Substitutions in a minibinder against Rhodoluna methylated-DNA--protein-cysteine methyltransferase

The target is methylated-DNA--protein-cysteine methyltransferase from Rhodoluna.

Target sequence: MDNFDASISFESPIGPISIYSRNNKVAAVNIGERCAHFGSSKALKDAQRQLLKYLAGKSTKFELDYELQGTEFQKAVWRQIAAIPFGKTMTYSEIAAAVGNPKAVRAVGGAVGANPIPIFIGCHRVLGATGKITGYSGGDGIPTKRALLAIEKIMAKD

Starting binder sequence: SSVRLTMRAPNLKMLQRLFVLGRKFRKIFLENGFDEVAISYELESDDDEDDDEEVEREFQKEFRKAAREVLREIRSQ

This is the structural model for those sequences.
Amino acid sequence: MDNFDASISFESPIGPISIYSRNNKVAAVNIGERCAHFGSSKALKDAQRQLLKYLAGKSTKFELDYELQGTEFQKAVWRQIAAIPFGKTMTYSEIAAAVGNPKAVRAVGGAVGANPIPIFIGCHRVLGATGKITGYSGGDGIPTKRALLAIEKIMAKD
Amino acid sequence: SSVRLTMRAPNLKMLQRLFVLGRKFRKIFLENGFDEVAISYELESDDDEDDDEEVEREFQKEFRKAAREVLREIRSQ
């Protein structure tokens, strides 16, 4: 259900970013696509401010309210990803073990790619078993993930 | 070849303008033989000012400074 009540877009080092709200909480982020500005939300202005500072390398964490829609499995995965600190990583296998389903590595990959608020929930911090970048669903794909990792000074393998 | 360019932003409104400029300069460096390009930003204040004339004047000053540095780096390669 994409019943957003406000949206904002702005330029960034990784292209245009759009942020959407539902009930004055961040609900979605699109990287690489602009939206028409719609409604008014203090939560979106706050989120934009925090994201601009992060993208400039001047902040390492976010403090914002968000509301995510998804399956219970997806939410469990997103909670694990949200817990990965700035500058740190986890593998898909480690996330699968952490959510109590160590054999579900492929399903974890799907949930990681379905993250509705990339950057705020740092799915770019999830890497393959040897520290390899295996994909990214936002923006320009892998180049966008590399840019985010570079902001955090994370060394990743090809 | 690698290169680093740093631009100064007095506030968040200027920072957004510099992000666009930084993407353009990164493209120019890549087209001129650099394969590792780092664009950095120094944010002086996180105020969100709305004085468009002041921001435009500051942007032009930073643009000229950064453009000279970009040309110098390309010519020295």

All structures and binding outcomes here are predictions, and none has been checked by experiment.

The first design makes the binder substitutions Q16E, F19L and Y41L. In helix 1, Q16 touches target L52, and F19 lies against target S12, P13, L52, L55 and A56. In strand 2, Y41 forms a backbone hydrogen bond to target K58. The design ranks far lower than the parent sequence, meaning the best sequence so far. It has no reliably predicted binding mode, and the effects of the three changes cannot be separated.

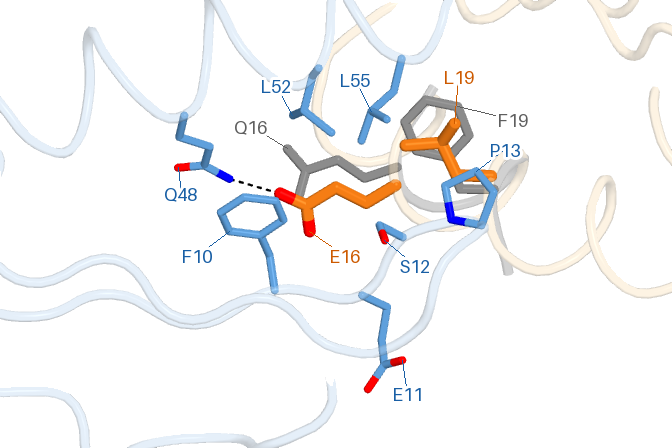
Binder F19L and Q16E near target E11, P13, Q48 and L52, with old side chains in gray, new ones in orange and target residues in blue. Each close-up shows one of several predicted models, with close polar atoms joined by dashes; a bond that most other predictions lack is treated as absent in the text.

The next design pairs Q16I with R23W in helix 1. Q16 contacts target L52, while R23 forms a salt bridge with target E11 and rests on target P13. The pair is computed to be strongly unfavorable, and the binder cannot be placed with confidence. Tryptophan cannot supply the charge that pairs with E11, which may contribute, although Q16I could also be responsible.

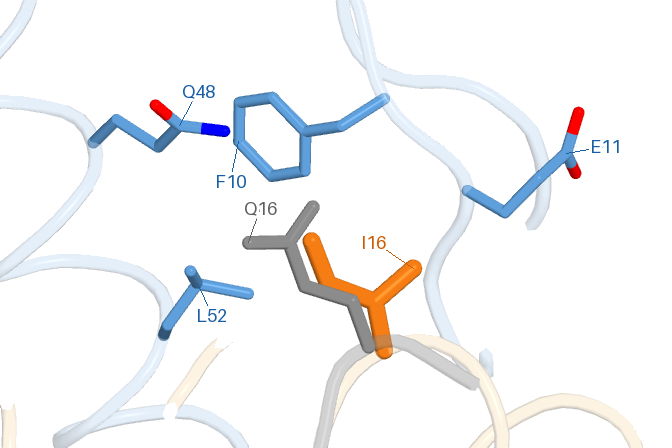
Binder Q16I with target F10, E11, Q48 and L52.

L12Y alone replaces a helix 1 leucine that sits against target R49 and L52. This design is predicted to bind much more weakly and yields no dependable complex. The larger, more polar tyrosine probably fits poorly where leucine meets these side chains.

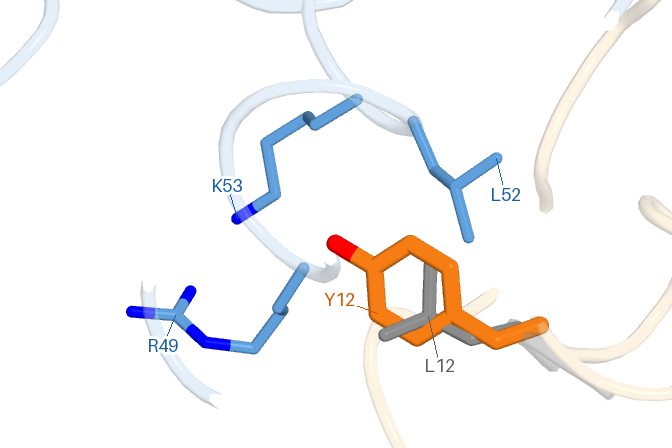
Binder L12Y with target R49, L52 and K53.

L15D, F19D and E42S are introduced together. In helix 1, L15 touches target L52 and A56, sharing them with binder F19, while E42 in strand 2 pairs with target K58. The result ranks far lower, with its position on the target unresolved. Burying two carboxylates against a nonpolar patch is a likely cost, though serine also gives up the salt bridge.

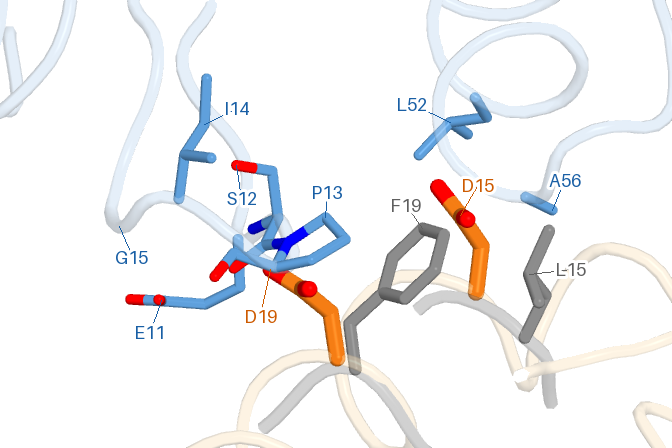
Binder F19D and L15D, overlaid on the parent structure, with target S12, P13, L52 and A56.

Q16E is then made alone, placing a charge where glutamine touches target L52. The ranking is essentially unchanged, and the starting sequence remains the parent. Binder E16 hydrogen bonds to target Q48, suggesting that a similarly sized polar side chain can find another partner here. By itself, this substitution does not account for the first design's decline.

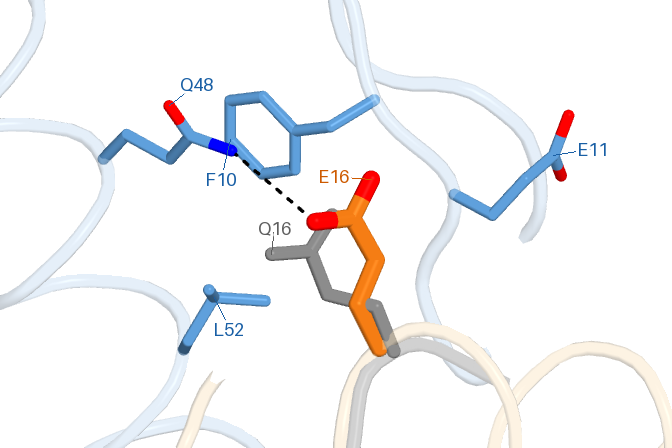
Binder Q16E with target F10, E11, Q48 and L52.

D50V removes a charge from the binder's acidic loop, at a position with no persistent target contact. It is computed to be favorable and enters the parent sequence. V50 also stays off the target, but binder D48 gains a salt bridge with target R49, and binder Y41 loses its backbone hydrogen bond to target K58. The benefit may be indirect, through a shift in how the loop presents its remaining charges.

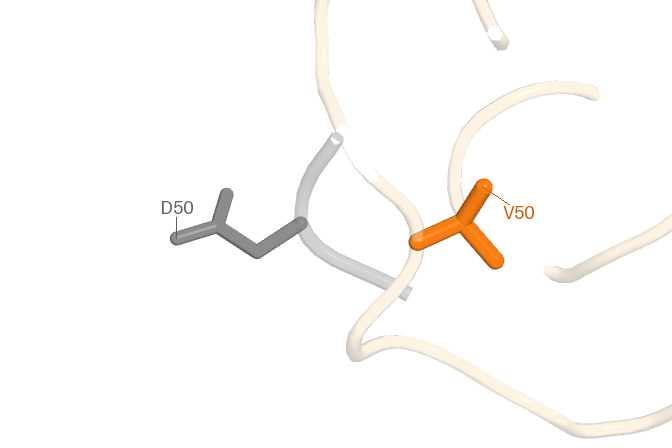
Binder D50V, with no target residue close enough to draw.

A38R changes a strand 2 residue that lies outside the interface. The design ranks about level with the parent sequence and is not kept. The arginine finds no lasting partner on the target, consistent with its neutral effect.

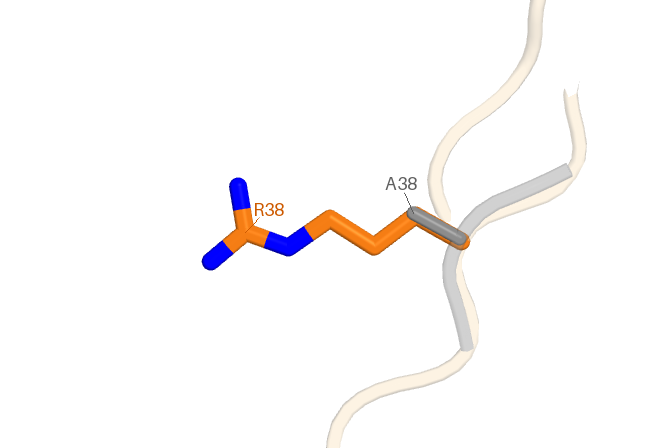
Binder A38R, with no target residue in range.

F19I and D48Y alter both the ring that lies against target P13, L52 and their neighbors and the loop aspartate paired with target R49. Much weaker binding is predicted, and no credible binding mode emerges. Reduced nonpolar coverage, the missing charge or both could be the cause.

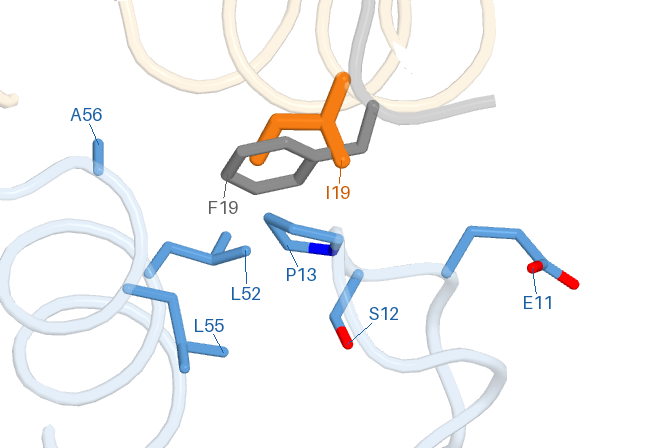
Binder F19I with target E11, S12, P13, L52, L55 and A56.

Another design combines E49D in the loop with A67S and E73Q in helix 2, all at positions without stable target contacts. The set is computed to be roughly neutral, so the parent sequence stands. The new residues remain away from the interface. Binder E42 loses its salt bridge to target K58, which suggests that this pairing is dispensable.

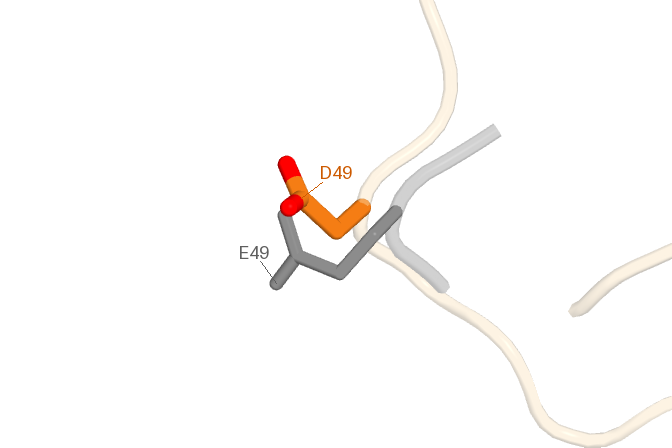
Binder E49D, with no target residue nearby.

F19W enlarges the aromatic side chain that touches target S12, P13, L52, L55 and A56. The design ranks far lower. Tryptophan reaches the same residues, and binder D46 gains packing against target K53. However, binder L15 loses contact with target L52 and A56, and binder R23 comes away from target P13. The larger ring appears to keep its own place at the expense of its neighbors on the helix.

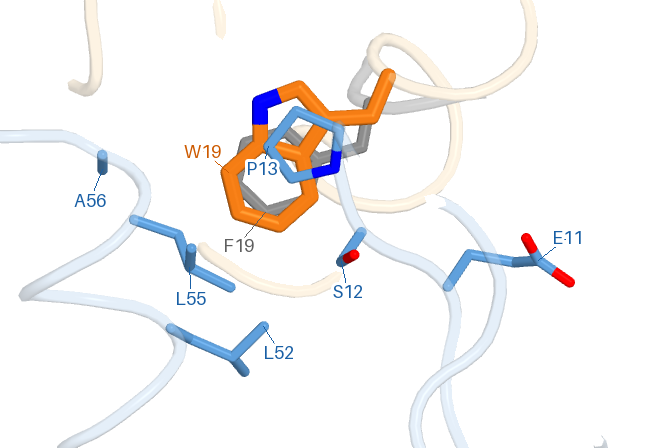
Binder F19W with target E11, S12, P13, L52, L55 and A56.

L12Y returns alongside D48I. The original leucine contacts target R49 and L52, and the aspartate forms a salt bridge with the same arginine. This combination is computed to be highly unfavorable, leaving the binder's placement uncertain. L12Y alone behaves the same way, so any added cost of D48I is hidden.

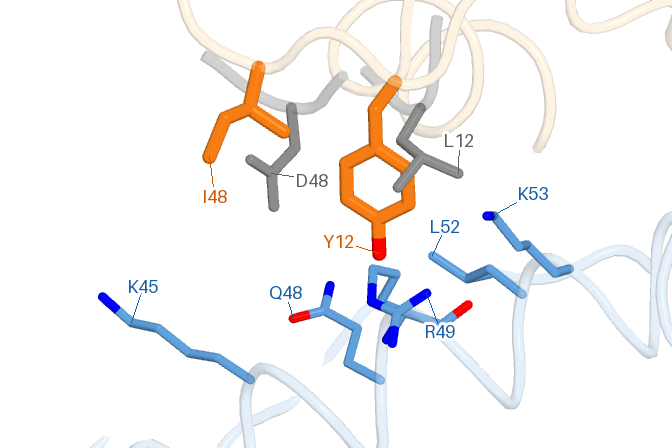
Binder L12Y and D48I with target K45, Q48, R49, L52 and K53.

Q16D, F19W and D46N come next. Q16 and F19 both touch target L52, with F19 extending across to target P13. In the loop, D46 forms salt bridges with target R49 and K53 and a backbone hydrogen bond to R49. The design is predicted to bind far more weakly and has no well-defined complex. F19W may be sufficient to explain this, although shortening residue 16 and neutralizing residue 46 could add to it.

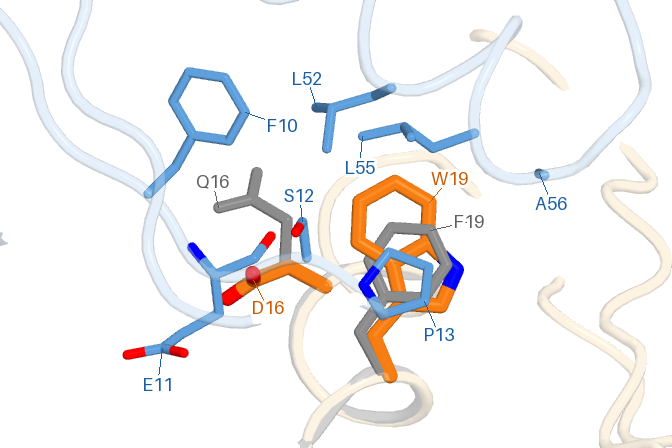
Binder F19W and Q16D, superimposed on the parent structure, with target F10, E11, P13, L52 and A56.

D35S in a loop, A38L in strand 2 and F63A in helix 2 replace residues that make no consistent contact with the target. Together they rank far below the parent sequence, and no reliable docking is found. The interface contacts do not explain this. Removing a large phenylalanine might weaken the binder's own core, but F63A is not tested alone.

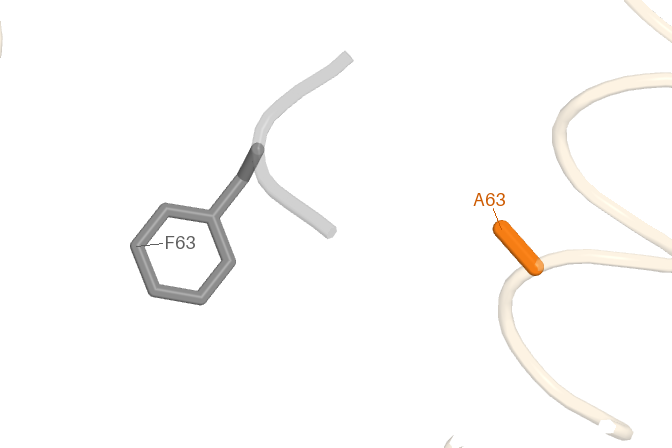
Binder F63A, overlaid on the parent structure, with no target residue close enough to show.

F19W is next combined with R23Y. In the parent sequence, F19 covers the patch around target P13 and L52. R23 pairs with target E11, hydrogen bonds to the backbone of target S12 and touches target P13 and G15. The computed effect is strongly unfavorable, with no trustworthy placement. Tyrosine cannot reproduce the salt bridge, but its contribution is confounded with that of the tryptophan.

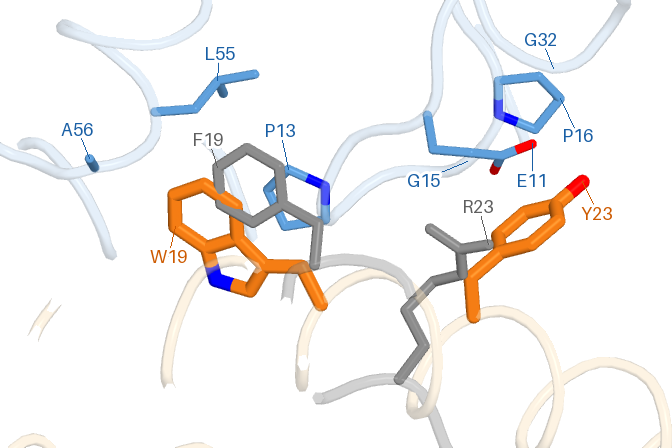
Binder F19W and R23Y with target E11, P13, G15, L55 and A56.

L15V, Q16E and A38R are made together. L15 contacts target L52 and A56, Q16 contacts target L52, and A38 has no regular partner. The design is predicted to bind more tightly, and all three substitutions join D50V in the parent sequence. V15 only grazes target L52 and A56, while E16 lies against target F10 and E11 and hydrogen bonds to the E11 backbone. R38 stays off the target, and binder E42 loses its salt bridge to target K58. Since Q16E and A38R are each neutral alone, the smaller valine may let the helix settle differently, but the gain could require the combination.

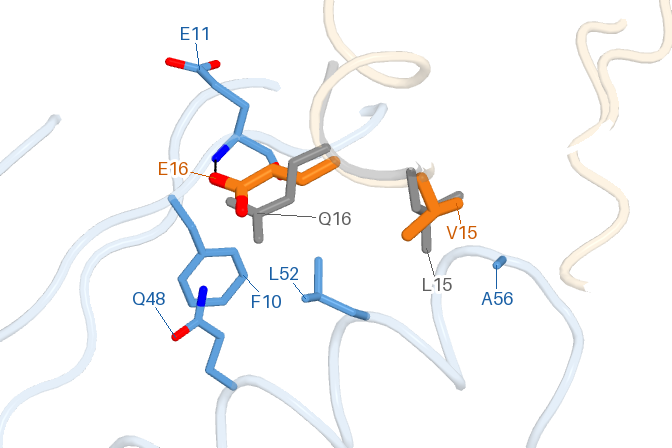
Binder Q16E and L15V with target F10, E11, Q48, L52 and A56.

M7L in strand 1 and P10K in the following loop change two residues outside the contact surface. This design ranks higher and becomes the parent sequence. Neither new side chain engages the target steadily. Elsewhere, binder L12 gains contact with target K53, binder Y41 meets target A56, and binder E44 forms a backbone hydrogen bond to target K58, while binder E16 stops packing against target E11. One or both substitutions may adjust how helix 1 and the strands sit together.

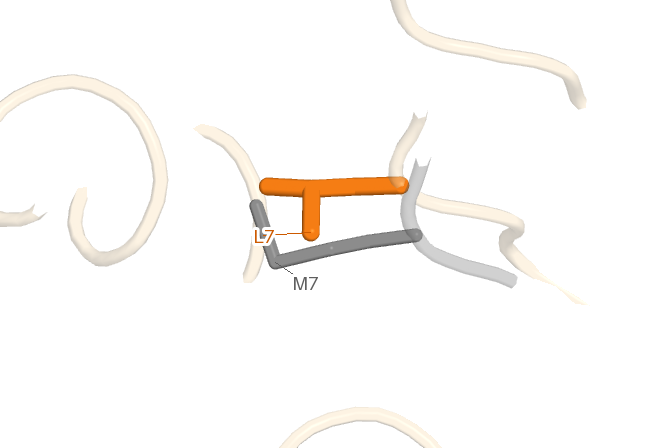
Binder M7L, with no target residue within drawing distance.

D48E lengthens the acidic loop side chain that pairs with target R49. Predicted binding is about the same, and the aspartate is retained. Glutamate keeps the salt bridge and also leans against R49, while binder D46 loses its backbone hydrogen bond to that residue. Either acid appears able to serve here.

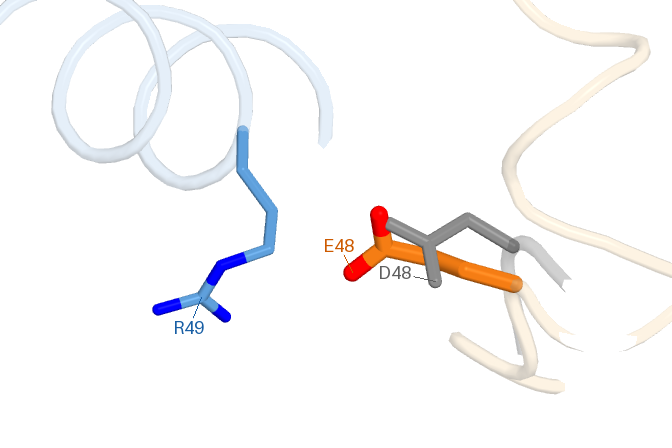
Binder D48E with target R49.

F19I alone replaces the ring that now contacts target E11, S12, P13, L52, L55 and A56. The substitution is computed to be very unfavorable, and no convincing complex is obtained. The shorter, branched isoleucine probably cannot span this surface as the flat phenyl ring does. Taken with F19W, the result suggests that size and shape matter here beyond hydrophobicity.

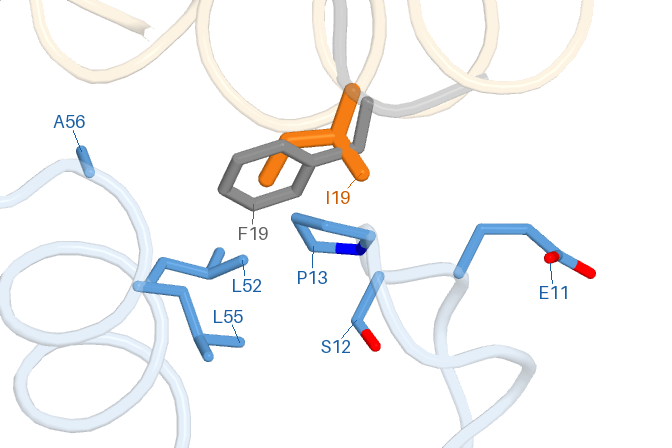
Binder F19I beside target E11, S12, P13, L52, L55 and A56.

The best design overall carries M7L, P10K, L15V, Q16E, A38R and D50V. It ranks far higher than the starting sequence, and its interface is predicted with confidence.

Final binder sequence: SSVRLTLRAKNLKMVERLFVLGRKFRKIFLENGFDEVRISYELESDDDEVDDEEVEREFQKEFRKAAREVLREIRSQ

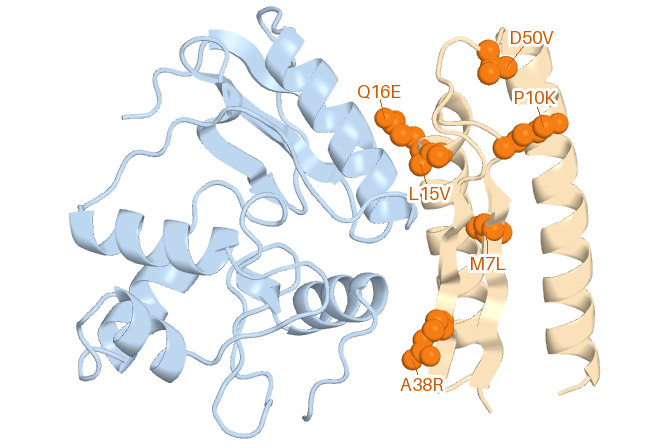
The whole final complex, with the target in pale blue, the binder in pale orange and side chains that differ from the start as orange spheres.

The predictions favor a binder whose helix covers the patch formed by target loop residues S12 and P13 and helical residues L52, L55 and A56. Binder position 19 is central and favors phenylalanine over both tryptophan and isoleucine. Position 12 favors leucine over tyrosine and finishes against target R49 and K53. Compact nonpolar side chains complete this face, with binder V15 on target L52 and A56 and binder V20 on target E11. Position 16 accepts glutamine or glutamate, and in the final model the glutamate touches target F10 and L52 and hydrogen bonds to target Q48.

Around this patch, the favored designs keep complementary charges: binder R23 for target E11, binder D46 for target R49 and K53, and either acid at binder position 48 for target R49. The evidence for these charges is less direct, because each is removed only alongside other changes. Binder Y41 and L43 add packing against target P13, A56, K53 and K58, and binder E44 adds a backbone hydrogen bond to K58. The predictions argue against resizing residue 19 or placing tyrosine at 12 and, less conclusively, against putting aspartates on the nonpolar patch or trimming binder F63. They also favor exploring positions off the interface, where D50V and the M7L and P10K pair improve predicted binding without steady target contacts of their own.